# Nanobody mutations against a STAS domain-containing protein

The target is a STAS domain-containing protein from Limnobacter.

Target sequence: MITLDEKDNVLQAQVQAKVIDAKTAGLVRETLMEHVPRCRRFILDLQLCQLVDSGGLAGVVMLLKGMNANQCELVLCNLNKPVTSLFQLTRMDRLFKIEADVPAAQAYFKAQA

Starting nanobody, numbered sequentially along the chain: QVQLQESGGGLVQPGGSLRLSCAASGSLSSLNVMGWYRQTPGNQRELVATITSGGRPEYADSLKGRFTISRENAENTVYLQMNSLKPEDTAIYYCKYEQLLALGVFGEYWGQGTQVTVSS

Structure prediction before any mutation:
Amino acid sequence: MITLDEKDNVLQAQVQAKVIDAKTAGLVRETLMEHVPRCRRFILDLQLCQLVDSGGLAGVVMLLKGMNANQCELVLCNLNKPVTSLFQLTRMDRLFKIEADVPAAQAYFKAQA
Amino acid sequence: QVQLQESGGGLVQPGGSLRLSCAASGSLSSLNVMGWYRQTPGNQRELVATITSGGRPEYADSLKGRFTISRENAENTVYLQMNSLKPEDTAIYYCKYEQLLALGVFGEYWGQGTQVTVSS
């Protein structure tokens, strides 16, 4: 499922699935968007994720679209090599803010405050 | 499908400032990157700055601190504030708009360019 931790007006979500497919990405989007507009800063932690399929990638792109439309910021972190390569090959790194890990994502938001 | 309207160029003395603006219209998406590139005769266009629709800027390393990119999403307009201008900043400045069309595929649109001349 999805584990949530809210701290300093940043909602951190860890995806508990090894594969992010369209269904999982949809659930992530529904879960995070429930906190809009109260929360405007989100960390999506993919530490447990081994693979993102094409439906999953499309769903994560739809999440970003929703975040941008609502003046929210989304940072991804803990992408493994295959997932990082997917984002690079599809040029999604042009649109997403990606940090190495949760502390780096938190530091990114603190530097902006 | 996407039209870009640039303005703000001109002649300025060394040390002066200019503010460029570029308004996008047409079939726009919230998944986009806007930016500024510049070109001198005989050279390729070079990156100046970009900014995502989420507000994340990037700059060419040599221009950090002198140039600031910003955007107003309600009007789909990007701005480039250029301070401490030098003769070497003389170029045609082009607005660029990129939007996601499909995974791995971006549509690119360019403005007509605006001349910036820095000279005594």
């Amino acid at each position: 499922m999805i584990t949530l931790d809210e701290k300093d007006n940043v909602l951190q979500a860890q995806v508990q699935a090894k594969v992010i497919d369209a269904k999982t990405a949809g659930l992530v989007r529904e879960t995070l968007m429930e906190h809009v507009p109260r929360c405007r800063r989100f960390i999506l932690d993919l530490q447990l994720c081994q693979l993102v399929d094409s439906g999953g990638l499309a769903g994560v792109v739809m999440l970003l679209k929703g975040m941008n439309a609502n003046q929210c910021e989304l940072v991804l972190c803990n992408l493994n090599k295959p997932v990082t390569s997917l984002f690079q090959l599809t040029r999604m790194d042009r649109l997403f803010k990606i940090e190495a890990d949760v502390p780096a994502a938190q530091a990114y938001f603190k530097a902006q405050a | 499908q996407v039209q870009l309207q640039e303005s703000g160029g001109g002649l300025v003395q060394p040390g002066g400032s200019l503010r460029l603006s570029c308004a996008a219209s047409g079939s726009l998406s919230s998944l986009n990157v806007m930016g500024w590139y510049r070109q001198t005769p005989g050279n390729q266009r070079e990156l100046v700055a970009t900014i995502t629709s989420g507000g994340r800027p990037e700059y060419a390393d040599s221009l950090k601190g002198r140039f600031t990119i910003s955007r107003e999403n309600a009007e789909n307009t990007v701005y480039l504030q250029m301070n401490s201008l030098k003769p070497e900043d003389t170029a045609i400045y082009y607005c660029k708009y990129e939007q996601l069309l499909a995974l791995g595929v971006f549509g690119e649109y360019w403005g007509q360019g605006t001349q910036v001349t820095v000279s005594s």

All structures here are predicted, and the binding outcomes are computed from them rather than measured.

## Round 1

L31→D/L103→I is predicted to be strongly deleterious relative to the starting design, the first reference. Both leucines lie against helical target residues: L31 (CDR1) against L64 and K65, and L103 (CDR3) against L57 and A58. The variant has no reliable pose. Placing a charge on a nonpolar surface may be costly, but the two mutations cannot be separated.

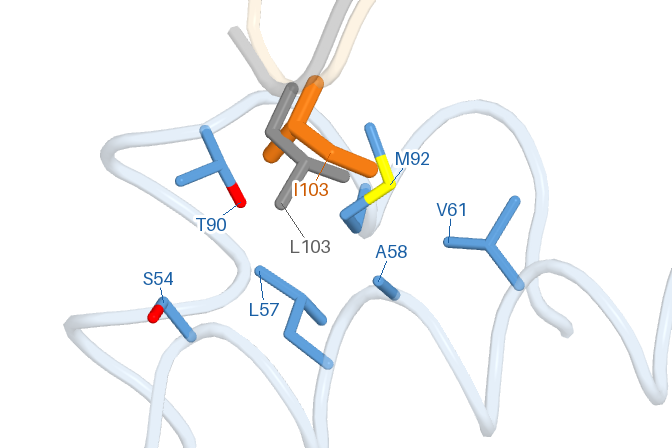
L103→I near target L57, A58 and V61, with the old side chain in gray, the new one in orange and target residues in blue. In every panel, a dashed line is a polar contact in that particular model; the text follows the consensus of the predictions, so the two can differ.

## Round 2

L100→A in CDR3 is predicted to impair binding. Leucine rests against target M92 and L95, which alanine only grazes. This hydrophobic patch apparently needs a longer side chain to cover it.

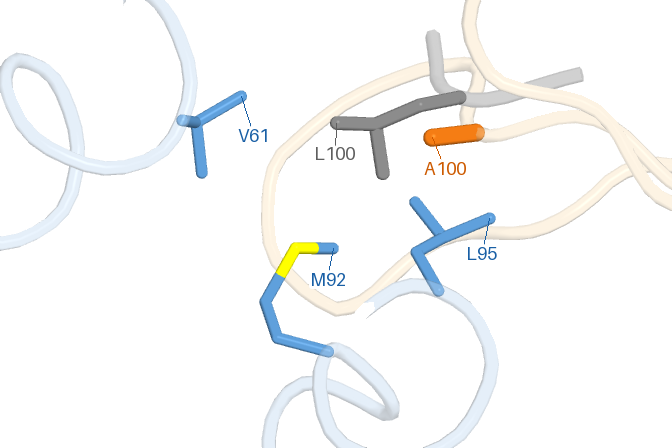
L100→A near target V61, M92 and L95.

## Round 3

The L31→Y variant is expected to be a much weaker binder. Leucine's contacts with target L64 and K65 give way to an uncertain pose. Tyrosine is larger and more polar, so the site may prefer a compact aliphatic group.

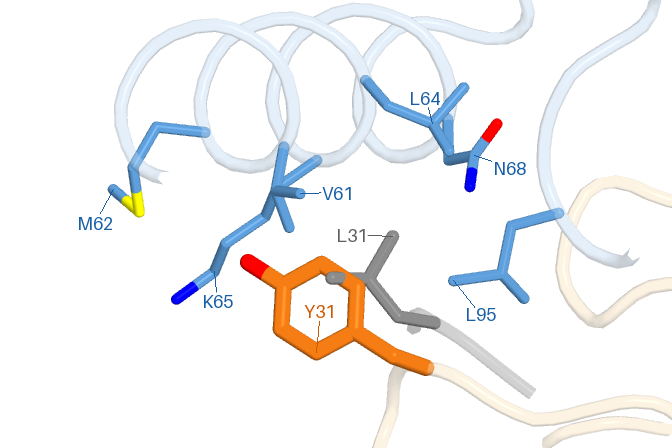
L31→Y near target L64, K65 and N68.

## Round 4

N32→R in CDR1 is predicted to be beneficial, and it becomes the reference. Both side chains only brush target L95, so direct contact does not explain the gain. Elsewhere, binder L31 reaches target V61 and binder V33 meets target R94, while binder S53 loses its hydrogen bond to target N68. The effect may be an indirect shift in how the loops sit.

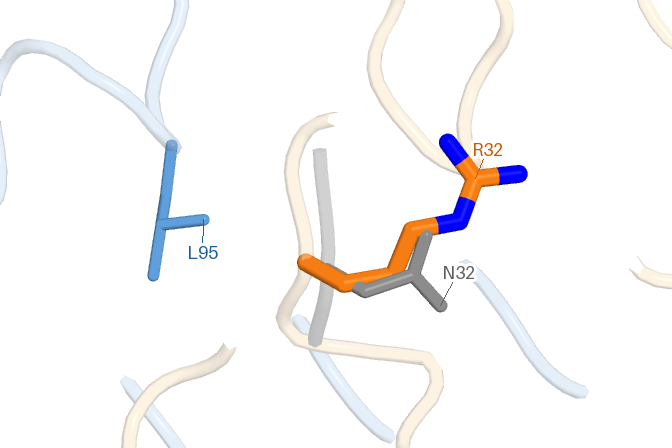
N32→R near target L95.

## Round 5

E98→V/G104→N, both in CDR3, is predicted to diminish binding sharply. In the reference, E98 forms salt bridges with target R91 and R94, while G104 lightly touches target T90 and M92. No dependable pose emerges for the variant. Valine cannot pair with the arginines, a plausible cause, although the asparagine may contribute.

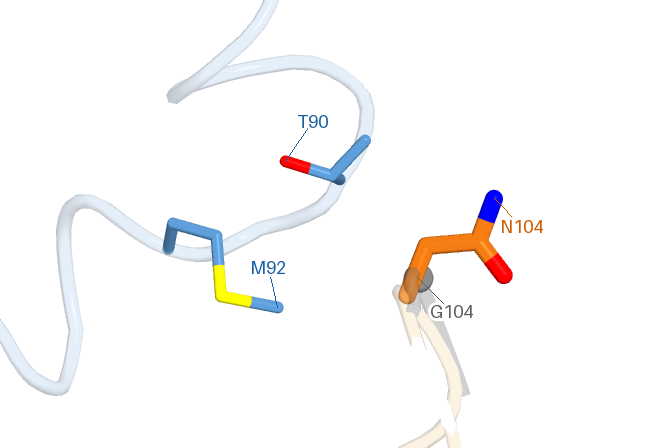
G104→N near target T90 and M92.

## Round 6

G54→R/E98→Q is expected to hurt considerably. G54 in CDR2 sits at the fringe of target N68 and E73, and the variant cannot be placed with confidence. Glutamine keeps glutamate's shape without the charge that pairs with target R91 and R94, and arginine adds bulk where there was no side chain. Either could be responsible.

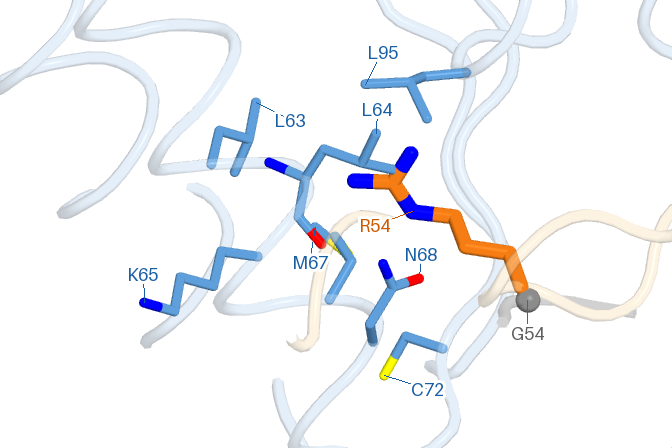
G54→R near target K65, M67 and N68, with the variant overlaid on the reference pose.

## Round 7

R56→Y/G104→F is predicted to be neutral, so the reference stands. R56 in CDR2 hydrogen-bonds to the backbone of target R94 and lies along K97. Tyrosine instead bonds to the backbone of target L74, in a strand, and contacts E73, K97 and Y108. The phenylalanine meets target L57 and T90, but binder K96 comes close to the like-charged target R94. Gains and costs may cancel.

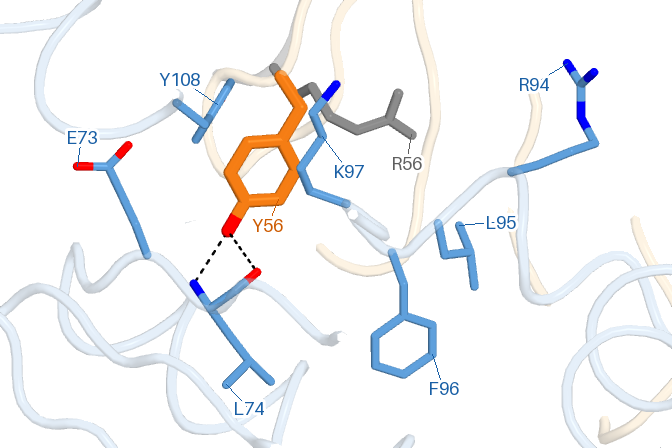
R56→Y near target E73, L74, K97 and Y108.

## Round 8

R32→N/R56→W is predicted to be deleterious. Tryptophan spreads over target E73, V75, K97 and Y108 but does not replace arginine's backbone hydrogen bond. With N32 restored, the S53 bond to target N68 returns, while the contacts of L31 with target V61 and V33 with target R94 disappear. Because the reversion undoes an earlier gain, the loss cannot be assigned to tryptophan.

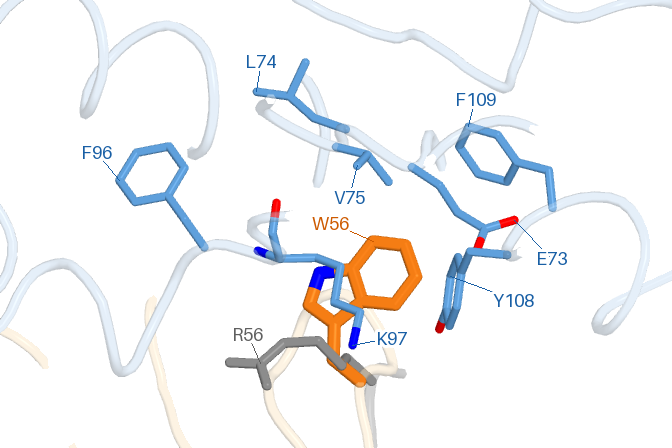
R56→W near target E73, V75, K97 and Y108.

## Round 9

L103→R/G104→T is predicted to impair binding severely. In the reference, L103 covers target L57 and A58 and G104 skims T90 and M92, whereas the variant's placement is unresolved. A charge probably suits that nonpolar patch poorly, and a branched threonine may restrict the loop.

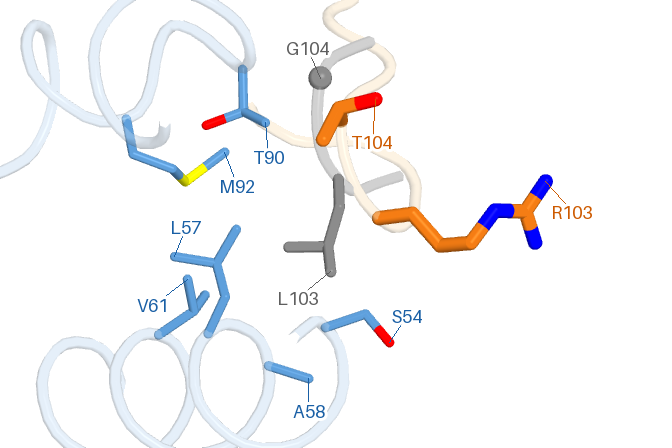
L103→R/G104→T near target L57, A58, T90 and M92.

## Round 10

With E98→V/L100→K, the nanobody is expected to be a far weaker binder. The mutations remove the acid that pairs with target R91 and R94 and put a positive charge in place of the leucine covering target M92 and L95. No trustworthy pose results, and both changes look mismatched to this basic and hydrophobic surface.

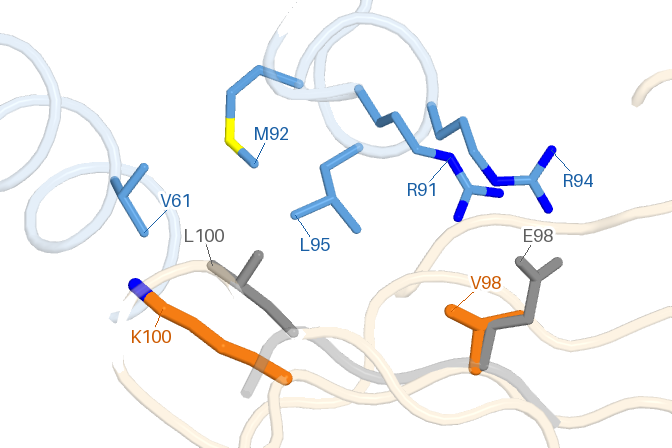
E98→V/L100→K near target R91, M92, R94 and L95, with the variant overlaid on the reference pose.

## Round 11

R56→Y/E108→D is predicted to improve binding, and both mutations join R32 in the reference. Tyrosine trades arginine's bond to the target R94 backbone for one to the L74 backbone, and rests against target K97 and Y108. Removing a positive charge beside K97 may also help. Binder position 108 in CDR3 makes no persistent contact with either acid. The visible changes are at position 56, but neither mutation is tested alone.

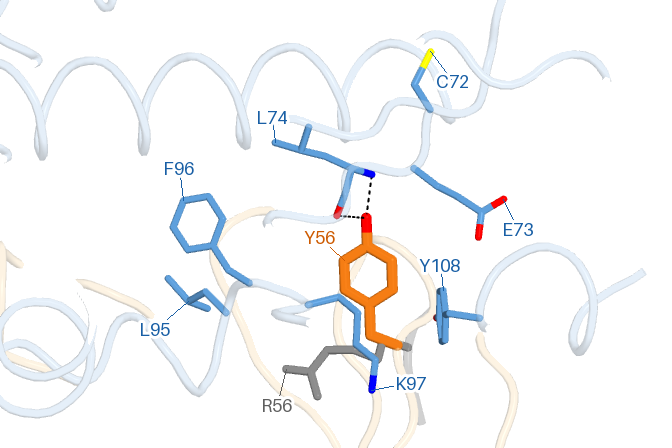
R56→Y near target L74, K97 and Y108.

## Round 12

V33→Q/T52→M is predicted to be highly deleterious. In CDR1, valine's side-chain contact with target R94 becomes a hydrogen bond from glutamine to that residue's backbone. In CDR2, threonine sits against target L95, whereas methionine only skims the target from D93 to K97. Binder S53 also loses contact with target N68, and binder K96 nears target R94. The longer side chains may spoil a close fit.

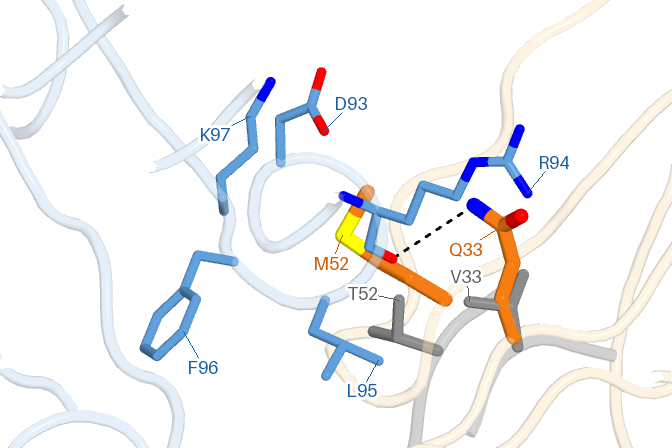
V33→Q/T52→M near target R94, L95 and K97.

## Round 13

E98→D/L103→N is expected to hurt greatly. The shorter aspartate keeps the salt bridge to target R94 but not to R91, and asparagine has no lasting contact in place of leucine's with target L57 and A58. Binder G104 loses its backbone hydrogen bond to target T90, and binder K96 approaches target R94. Although L31 gains contact with target L95, CDR3 appears to lose its hold at several points.

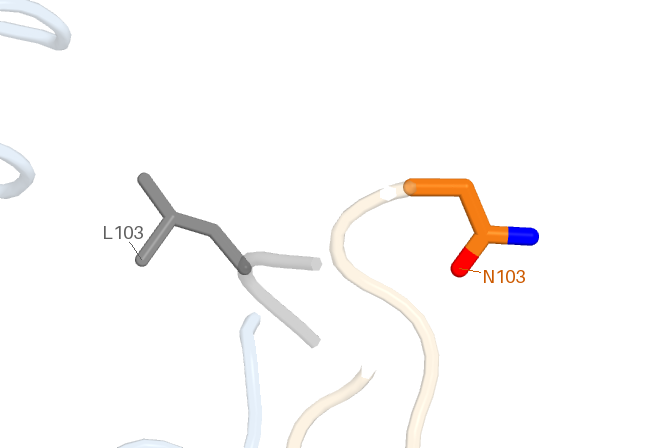
L103→N, with the reference binder overlaid on the new pose and no target residue close enough to be drawn.

## Round 14

L31→N/L103→V is predicted to diminish binding substantially. Asparagine keeps contact with target K65 and adds a hydrogen bond to N68, but gives up V61 and L64. Valine still meets target L57 and A58 and also touches T90. Lost hydrophobic contact at position 31 is therefore the likelier cause, though it is not isolated.

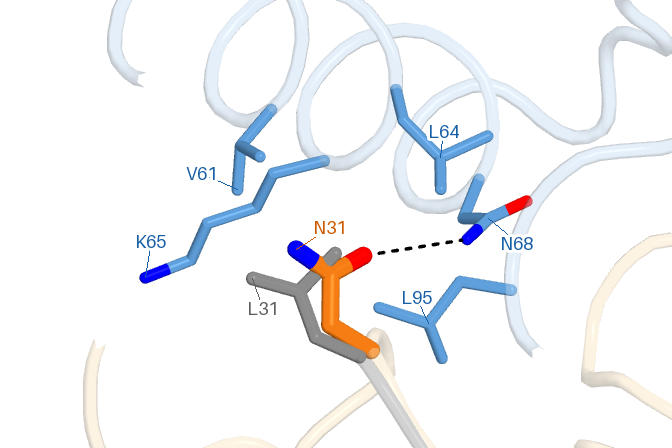
L31→N near target V61, L64, K65 and N68.

## Round 15

G104→R is predicted to impair binding. Glycine's backbone hydrogen bond with target T90 is replaced by simple contact with that residue. Binder D108 gains a salt bridge to target R91, and S53 trades packing for a hydrogen bond with target N68. However, binder K96 nears the like-charged R91 and L31 leaves target V61. Losing the backbone bond and adding positive charge may outweigh the gains.

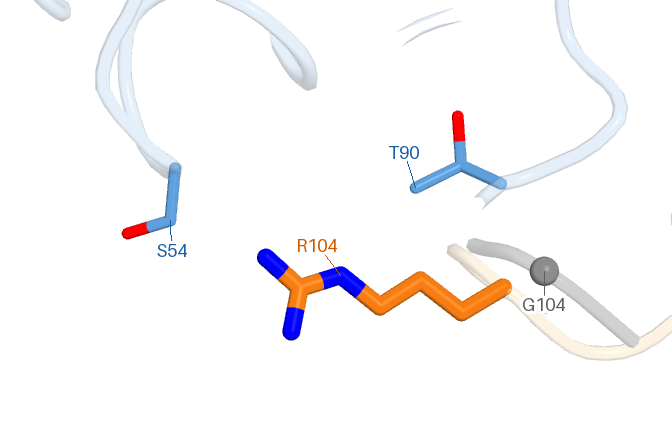
G104→R near target S54 and T90.

## Round 16

R32→N/Y56→H is predicted to boost binding and becomes the reference. Histidine retains contact with target K97 and Y108, and hydrogen-bonds to Y108 instead of the L74 backbone. Position 32 still only brushes target L95. Binder E58 gains a salt bridge to target R94, L31 shifts from target V61 to L95, and S53 exchanges packing for a hydrogen bond with target N68, which loses its bond to the binder S30 backbone. The smaller ring may permit this rearrangement, but the reversion could contribute.

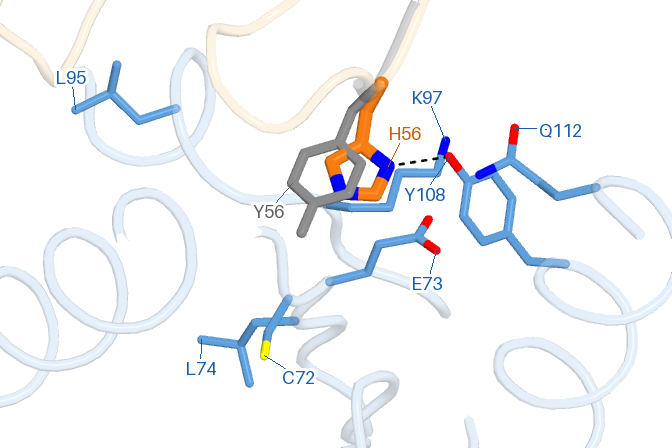
Y56→H near target L74, K97 and Y108.

## The final design and the target's preferences

The round 16 design is the best overall. It differs from the start by R56→H/E108→D, has a confidently modelled interface and is expected to be a much stronger binder.

Final sequence: QVQLQESGGGLVQPGGSLRLSCAASGSLSSLNVMGWYRQTPGNQRELVATITSGGHPEYADSLKGRFTISRENAENTVYLQMNSLKPEDTAIYYCKYEQLLALGVFGDYWGQGTQVTVSS

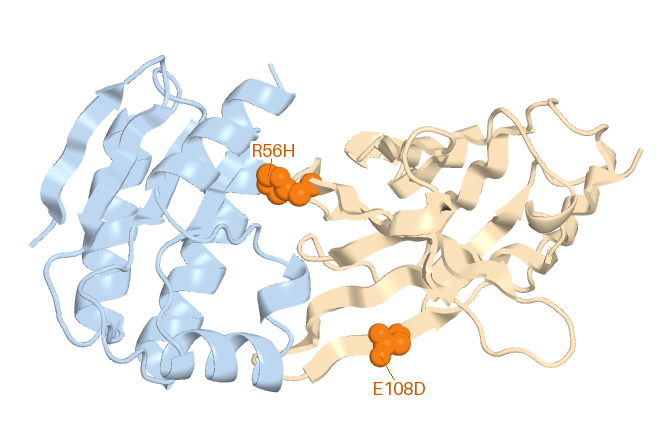
The final complex, with the target in pale blue, the binder in pale orange and side chains that differ from the start as orange spheres.

The predictions favor hydrophobic side chains against the target's helices: binder L31 on L64, K65 and L95, L100 on M92 and L95, L103 on L57 and A58, and F106 on R91, M92 and L95. Single mutations support leucine over tyrosine at position 31 and over alanine at position 100. The case for L103 rests on paired mutations.

They also favor acids facing target R91 and R94. Binder E98 bridges both, E58 pairs with R94 and D108 with R91, although binder K96 remains near R91. Every variant lacking E98 fares much worse, always with a second mutation present.

At the edge, the preferred designs place histidine or tyrosine at binder position 56, making a hydrogen bond and lying against target K97 and Y108. Binder S53 bonds to target N68, and R32 is dispensable in the final design. The predictions argue against polar replacements for the leucines, enlarging V33 and T52 together, and replacing G104 with arginine beside target T90.